Antibody Fv variants against a GIY-YIG nuclease family protein

The target, a GIY-YIG nuclease family protein: MKSTAQDTNINPSKYHFVYILQCRDGSFYTGYAVNIEHRLREHQRGRGSKYVRSRLPVKLVYYEVYTSKESAMSREAEIKKMPRKKKEELIKNSGVRSQNSE

The starting Fv: VH: EVQLVQSGAEVKKPGESLKISCKGSGYNLNHAFIGWVRQMPGKGLEWMGYILIKFSDTRYSEKFKVQVTISADKSISTAYLQWSSLKASDTAMYYCARIMLFLGLYDVADVWGQGTLVTVSS VL: DIVMTQTPLSLSVTPGQPASISCRSSQSLVDSYGDTTLHWYLQKPGQSPQLLIYEVSNRFSGVPDRFSGSGSGTDFTLKISRVEAEDVGVYYCMQSLQWPYTFGQGTKVEIK

Structure prediction before any mutation:
Amino acid sequence: MKSTAQDTNINPSKYHFVYILQCRDGSFYTGYAVNIEHRLREHQRGRGSKYVRSRLPVKLVYYEVYTSKESAMSREAEIKKMPRKKKEELIKNSGVRSQNSE
Amino acid sequence: EVQLVQSGAEVKKPGESLKISCKGSGYNLNHAFIGWVRQMPGKGLEWMGYILIKFSDTRYSEKFKVQVTISADKSISTAYLQWSSLKASDTAMYYCARIMLFLGLYDVADVWGQGTLVTVSS
Amino acid sequence: DIVMTQTPLSLSVTPGQPASISCRSSQSLVDSYGDTTLHWYLQKPGQSPQLLIYEVSNRFSGVPDRFSGSGSGTDFTLKISRVEAEDVGVYYCMQSLQWPYTFGQGTKVEIK
């Protein structure tokens, strides 16, 4: 079992991630990735979504892990529909630390 | 406040079983990887294995693979480390640590439990 | 397994003086994205380890700026510009490039 976690993640080929970025203007972007690091670098280099490109820089403030793409994408859609206050509750309770989140 | 709270110190005899716990306080650990680290008296740190609590998906270092069992109860955000038959050489401090995708990038242990001292002696 | 070697294993420092700790890996710690998976922890007396520096040079939240990290490839250094009494403990480097993640032997820093 060659672990692709040796590259960037514990076992990225096995896991699917749903994440929230906080953009420069304070808005939230919800996305899906197999490798969050790679996806975040794409966003920061202007290769991600159009929404994010116009609001750089961004930082990761929340994520969830799943073992199927279908489950992760279903949750992504659910989070996208959430009002901001609910997303803020998710972020506050997650314990994800950011160097500049304070 | 993100905290990991471990069960209390244990004094055991060789051959006895033991299960120690690591519980998240103030947040849901289900999306986190919880690892166990051994520190033998006067020695350094060594990873034993980890678990993704949500799916009970485990990985062990080869050294510990047959010596311990790592498990979880996601309903109470708790990970466990257990021995079926303790040896004197299992005397050590055992830490749990949360391995998270810090900044979305790396497996970094950012939150540590307070440790559980296990003493195994005749 | 990747072997992590620290020098010195023990360091006695006059308060206010600098300290420098070296860490060497048995292979490059650079991943496929060009990031270096080398981190530093401090274990203060009677306490659990705490993260100080991640990815060579980034200070973790709440870590004083007297701590700095540098290096590349296989050779890394942690520096404390002015050692304070609260800095005593054992410093560990750790790699997270491949499982099992491995620590150095530790460097005990004491005040003399």

Numbering is sequential along each chain. Antibody residues carry a VH or VL prefix, and all others belong to the target. Every structure and binding effect here was computed, not measured.

In the starting model, CDR-H1 and CDR-H2 lay against the target strand running from Glu64 to Tyr66. Hydrophobic VH side chains gathered around Ile10, Tyr15 and Phe17, while CDR-L1 met Asn35 and the helix bearing Glu37, His38 and Arg41. Each mutation was made on the reference, meaning the best design so far, and compared with it.

1. VH p.Lys54Leu replaced a CDR-H2 lysine that hydrogen-bonded to the backbone of Val65. In the prediction, it seemed to hurt binding, and the starting design remained the reference. The variant could not be placed reliably on the target. Leucine has no side-chain donor, so loss of that bond was a plausible cause.

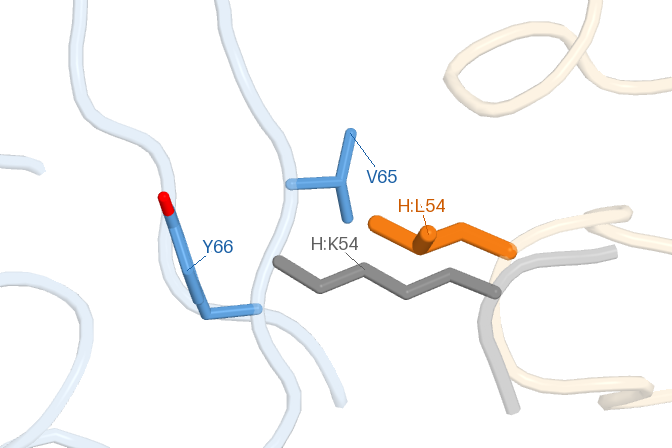
VH p.Lys54Leu beside Val65 and Tyr66, with the old side chain in gray, the new one in orange and target residues in blue. In every panel, a dashed line is a polar contact in that particular model; the description keeps to bonds found in a majority of the models.

2. VL p.Tyr33Phe removed the hydroxyl from a CDR-L1 tyrosine that hydrogen-bonded to Asn35 and rested against Asn35 and His38. The variant was predicted to bind about as tightly as the reference and was not kept. The pose shifted, leaving the ring against His38 and Arg41, VH Leu105 against Leu40 and VL Asp35 against Arg41. The hydrogen bond was apparently dispensable, or offset by this packing.

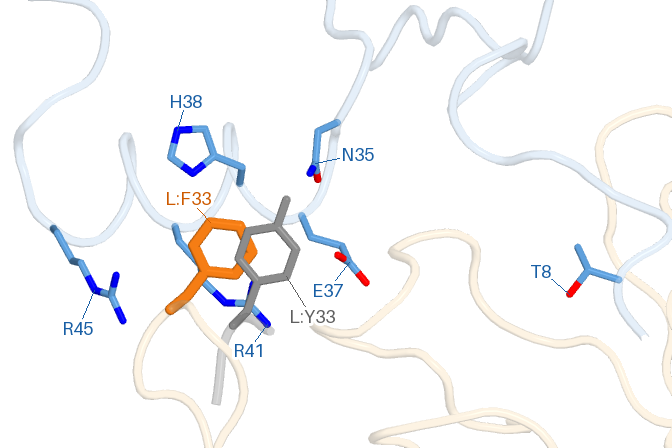
VL p.Tyr33Phe with Asn35, Glu37, His38 and Arg41.

3. VH p.Leu105Phe enlarged a CDR-H3 residue that only grazed Glu37 and Arg41. The target was expected to be bound about as well as by the reference, which stood. The ring settled against Glu37 and VH Phe102 reached Gln99, but VH Asp107 also came near Glu37. Repulsion between those acids may have cancelled the added packing.

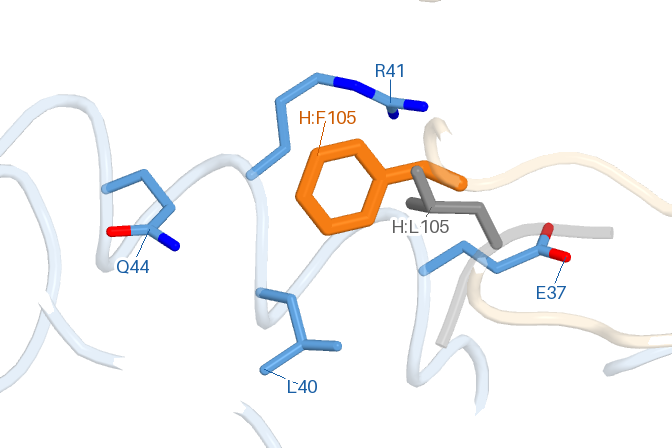
VH p.Leu105Phe with Glu37, Leu40, Arg41 and Gln44.

4. VL p.Ser32Thr added a methyl group to a CDR-L1 residue with no consistent target contact. Its computed effect on binding was neutral, and serine stayed. Threonine did not engage the target either, which probably explained the result, although VH Val2 picked up a contact with Gly95.

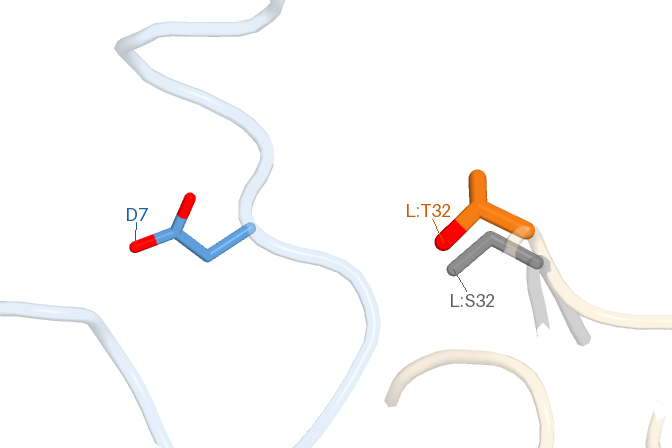
VL p.Ser32Thr with Asp7.

5. VH p.His31Lys changed a CDR-H1 histidine that lay against Glu64 and Val65 and hydrogen-bonded to the Val65 backbone. As modelled, it appeared to impair binding and was dropped. No dependable pose emerged. A positive charge near Glu64 might look attractive, but lysine was perhaps too long and flexible to reproduce the backbone bond.

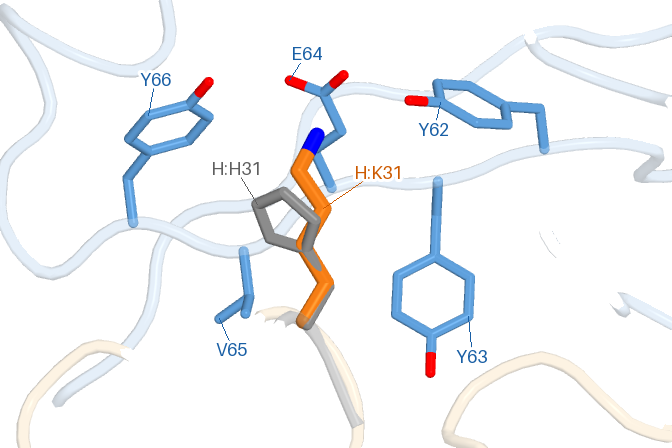
VH p.His31Lys, laid onto the earlier design's pose, with Tyr62 through Tyr66.

6. VH p.Tyr50Gln replaced a CDR-H2 ring that leaned on Ile10. This Fv was predicted to bind less tightly than the reference, so tyrosine stayed. Its placement was too uncertain to read contacts from, but a flexible amide would probably cover isoleucine less well than an aromatic face.

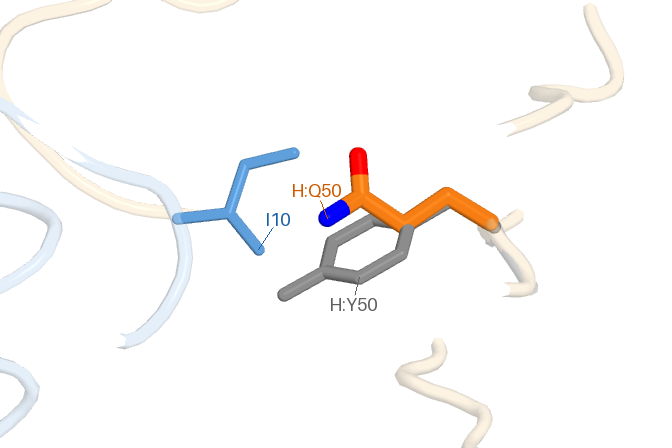
VH p.Tyr50Gln, laid onto the earlier design's pose, with Ile10.

7. VH p.Gly26Ala altered a CDR-H1 glycine that made no lasting contact with the target. The target was predicted to be held about as well as before, and the reference was unchanged. Alanine also stayed clear of it, so the methyl group presumably had nothing to contribute.

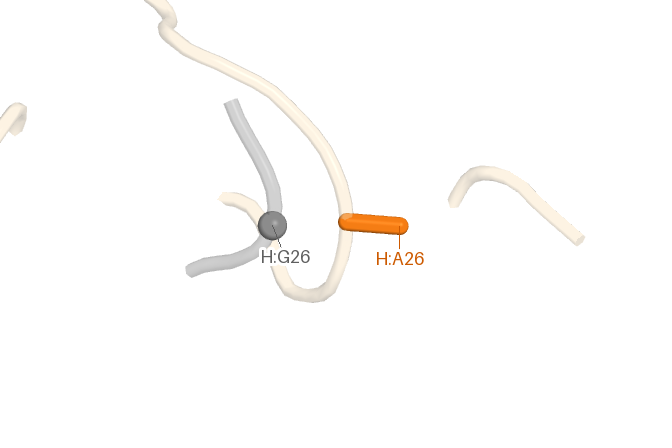
VH p.Gly26Ala, with no target residue close enough to draw.

8. VH p.Tyr106Thr shortened a CDR-H3 side chain that lacked a stable partner on the target. Judged against the reference, the predicted effect on binding was neutral, and the mutation was left behind. In a shifted pose, threonine brushed Glu37, VH Leu101 packed against Glu37 and VH Val2 met Gly95. VH Asp107 approached the like charge of Glu37, possibly offsetting those gains.

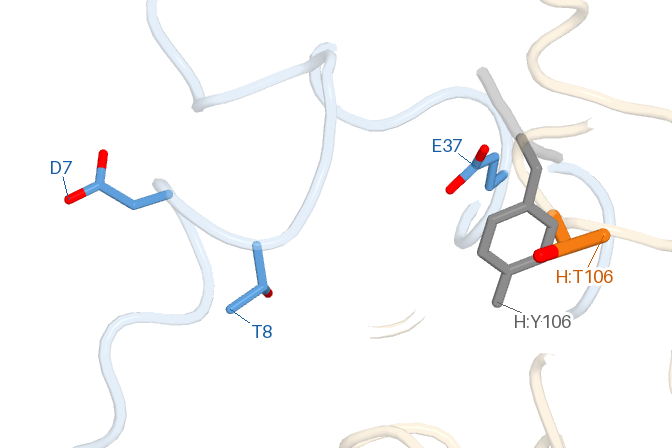
VH p.Tyr106Thr with Asp7, Thr8 and Glu37.

9. VH p.Lys54Pro replaced the lysine bonded to the Val65 backbone. In the calculation, it seemed to hurt binding severely and was discarded. There was no trustworthy pose to inspect. Like leucine, proline cannot donate that hydrogen bond, and its constrained backbone may also have distorted CDR-H2, which would fit the larger penalty.

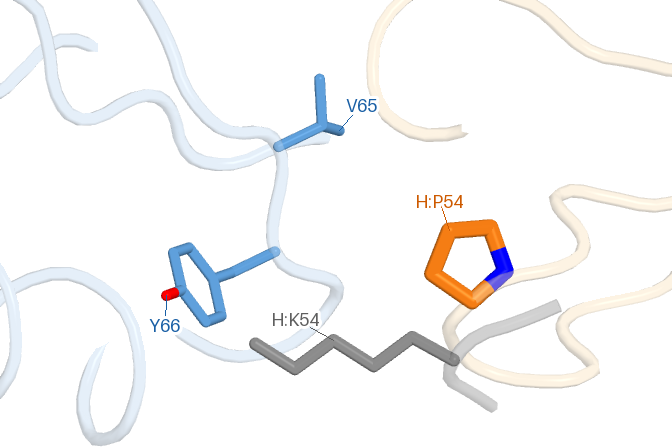
VH p.Lys54Pro with Val65 and Tyr66.

10. VH p.Val108Asp put an acid at a CDR-H3 position where valine had no regular target contact. The variant was predicted to bind more tightly and became the reference. The aspartate formed a salt bridge with Arg97, and as the pose adjusted, VH Tyr106 and VH Asp110 packed against that arginine, the latter also forming a salt bridge. Charge pairing probably drew this target loop against CDR-H3.

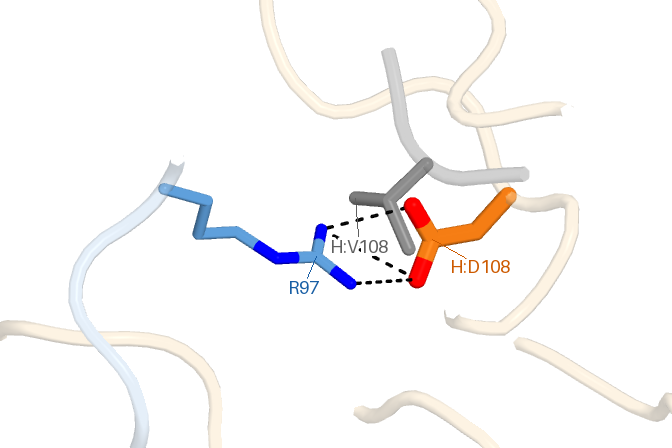
VH p.Val108Asp with Arg97.

11. VH p.Leu105Met exchanged a leucine that, in the new reference, sat against Leu60. The target was expected to be bound about equally well, so leucine was retained. The pose moved, methionine only skimmed Ile10, and VH Tyr106 left Arg97. These losses did not explain the neutral result, though both methionine and phenylalanine suggested tolerance for different hydrophobic side chains here.

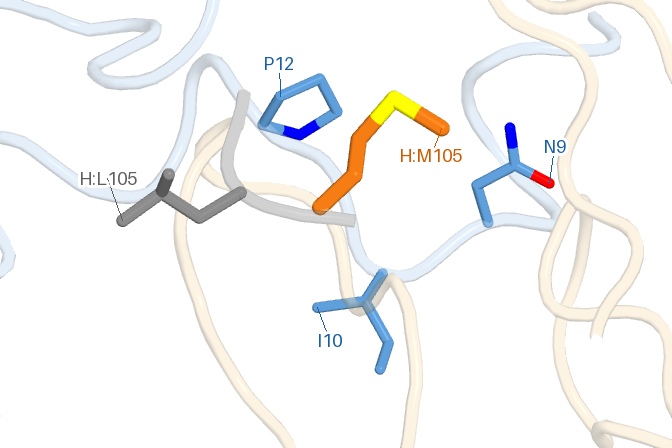
VH p.Leu105Met, with the old binder laid onto the new pose, beside Asn9, Ile10 and Pro12.

12. VH p.Phe55Tyr added a hydroxyl to the CDR-H2 ring resting on Tyr66 and Thr67. The computed effect on binding was an improvement, and this variant became the reference. The ring kept the same partners while the pose changed. VH Arg59 gained a salt bridge to Asp7, VH Leu105 met Leu40, VH Tyr106 moved from Arg97 to Leu60, and VH Asp110 let go of Arg97. With no hydrogen bond seen for the hydroxyl, local contacts did not account for the gain, which may have come from the wider rearrangement.

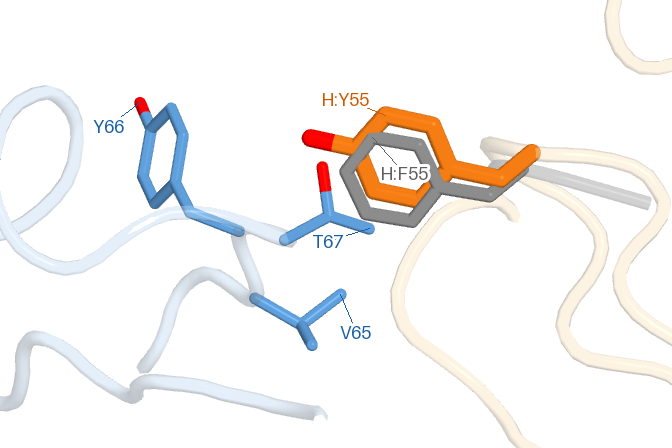
VH p.Phe55Tyr, with the old binder laid onto the new pose, beside Val65, Tyr66 and Thr67.

13. VH p.His31Asn replaced a histidine that now packed along Tyr63, Glu64 and Val65, bonding to Tyr63 through its own backbone and to the Val65 backbone through its side chain. The mutation looked binding-neutral in the model and was not adopted. Asparagine preserved those bonds but gave up the Tyr63 packing. The pose shifted and other contacts were traded, with VH Tyr106 gaining Val61 and VH Ile99 losing Ile10, for example. A compact polar side chain could apparently stand in for histidine.

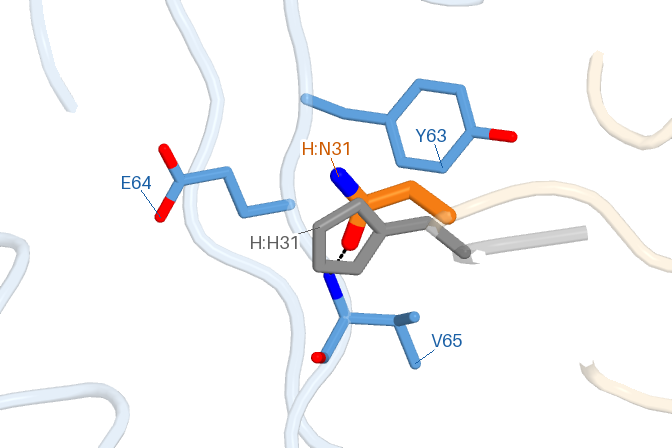
VH p.His31Asn with Tyr63, Glu64 and Val65.

14. VH p.His31Leu put a nonpolar side chain in place of the same histidine on the Tyr63 to Val65 stretch. This Fv was predicted to bind far less tightly and was rejected. Leucine lay against Tyr63 and Ser94 in an altered pose, without the histidine's hydrogen bonds. VH Asn30 took up contacts with Glu64 and Val65, but VH Leu52 and VH Lys54 both lost Val65. Together with the lysine and asparagine results, this suggested that the position needed hydrogen bonding at short reach.

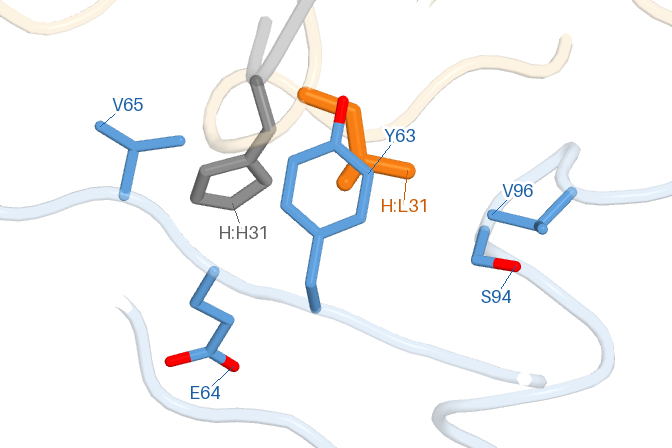
VH p.His31Leu with Tyr63, Glu64, Val65, Ser94 and Val96.

15. VH p.Phe33Tyr added a hydroxyl to the CDR-H1 ring nestled among Ile10, Tyr15 and Phe17. The target was predicted to be bound worse than by the reference, and phenylalanine stayed. Tyrosine retained only Ile10. The shifted pose made some new contacts, but parted VH Ile99 from Ile10, VH Leu105 from Leu40 and VH Tyr106 from Leu60. The hydroxyl probably fitted poorly in this largely hydrophobic cluster.

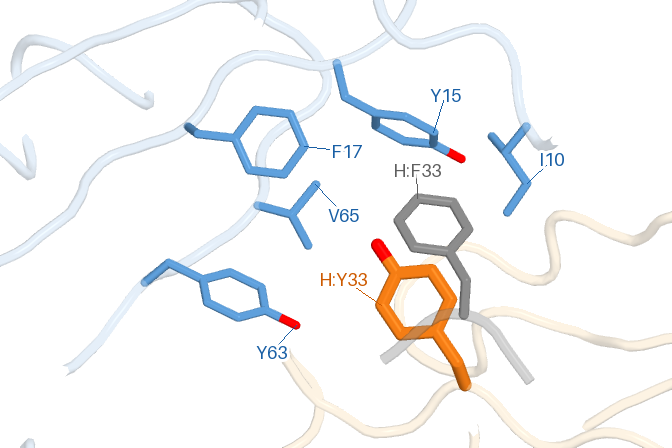
VH p.Phe33Tyr with Ile10, Tyr15, Phe17, Tyr63 and Val65.

16. VH p.Tyr106Asn substituted a small amide for the CDR-H3 ring that now lay against Leu60 and Val96. The predicted effect on binding was a large improvement, making this the reference. Asparagine hydrogen-bonded to the backbones of both residues. VH Val2, VH Met100 and VH Leu101 gained packing against Ser98, Tyr63 and Ile36, respectively, while VH Arg59 lost its salt bridge to Asp7 and VL Gln98 its backbone bond to Thr8. The amide probably helped by bridging separate target segments. Threonine had made no such bonds, although it was tried in an earlier background.

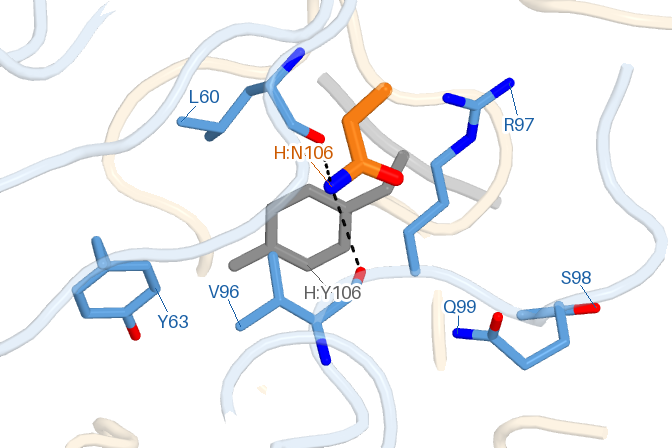
VH p.Tyr106Asn with Leu60, Tyr63 and Val96 through Gln99.

The best design combined VH p.Phe55Tyr, VH p.Tyr106Asn and VH p.Val108Asp. It was predicted to bind far better than the start, and its interface was modelled with confidence.

Its sequence: VH: EVQLVQSGAEVKKPGESLKISCKGSGYNLNHAFIGWVRQMPGKGLEWMGYILIKYSDTRYSEKFKVQVTISADKSISTAYLQWSSLKASDTAMYYCARIMLFLGLNDDADVWGQGTLVTVSS VL: DIVMTQTPLSLSVTPGQPASISCRSSQSLVDSYGDTTLHWYLQKPGQSPQLLIYEVSNRFSGVPDRFSGSGSGTDFTLKISRVEAEDVGVYYCMQSLQWPYTFGQGTKVEIK

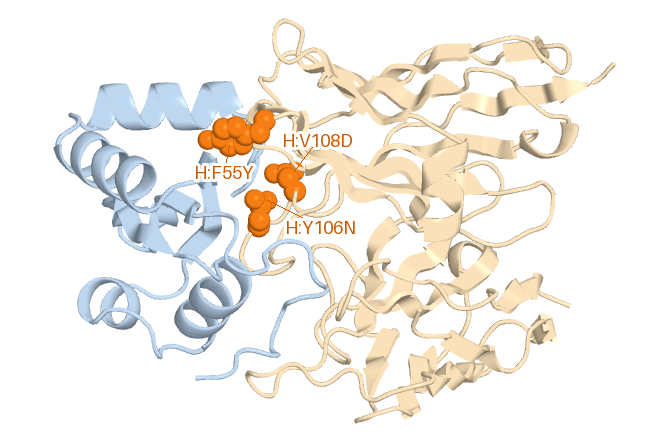
The whole final complex, with the target in pale blue, the Fv in pale orange and side chains that differ from the start as orange spheres.

Against this target, the predictions favored polar side chains able to reach exposed backbone: VH Asn106 for Leu60 and Val96, and VH Lys54 together with histidine or asparagine at VH 31 for Val65. They also favored an acid at VH 108, which first paired with Arg97 and, in the final model, packed against Arg97 and Ser98 and bonded to the Ser98 backbone. Aromatic preferences depended on the site, with VH Phe33 and VH Tyr50 suited to the Ile10 cluster and VH Tyr55 to Tyr66 and Thr67. VL Asp31, VL Asp35 and VL Glu55 formed salt bridges with Arg41, although no trial tested them.

The substitutions tried at VH 26, VH 105, VL 32 and VL 33 made little computed difference. The predictions argued against leucine or lysine at VH 31, leucine or proline at VH 54, and added polarity around Ile10, whether from tyrosine at VH 33 or glutamine at VH 50.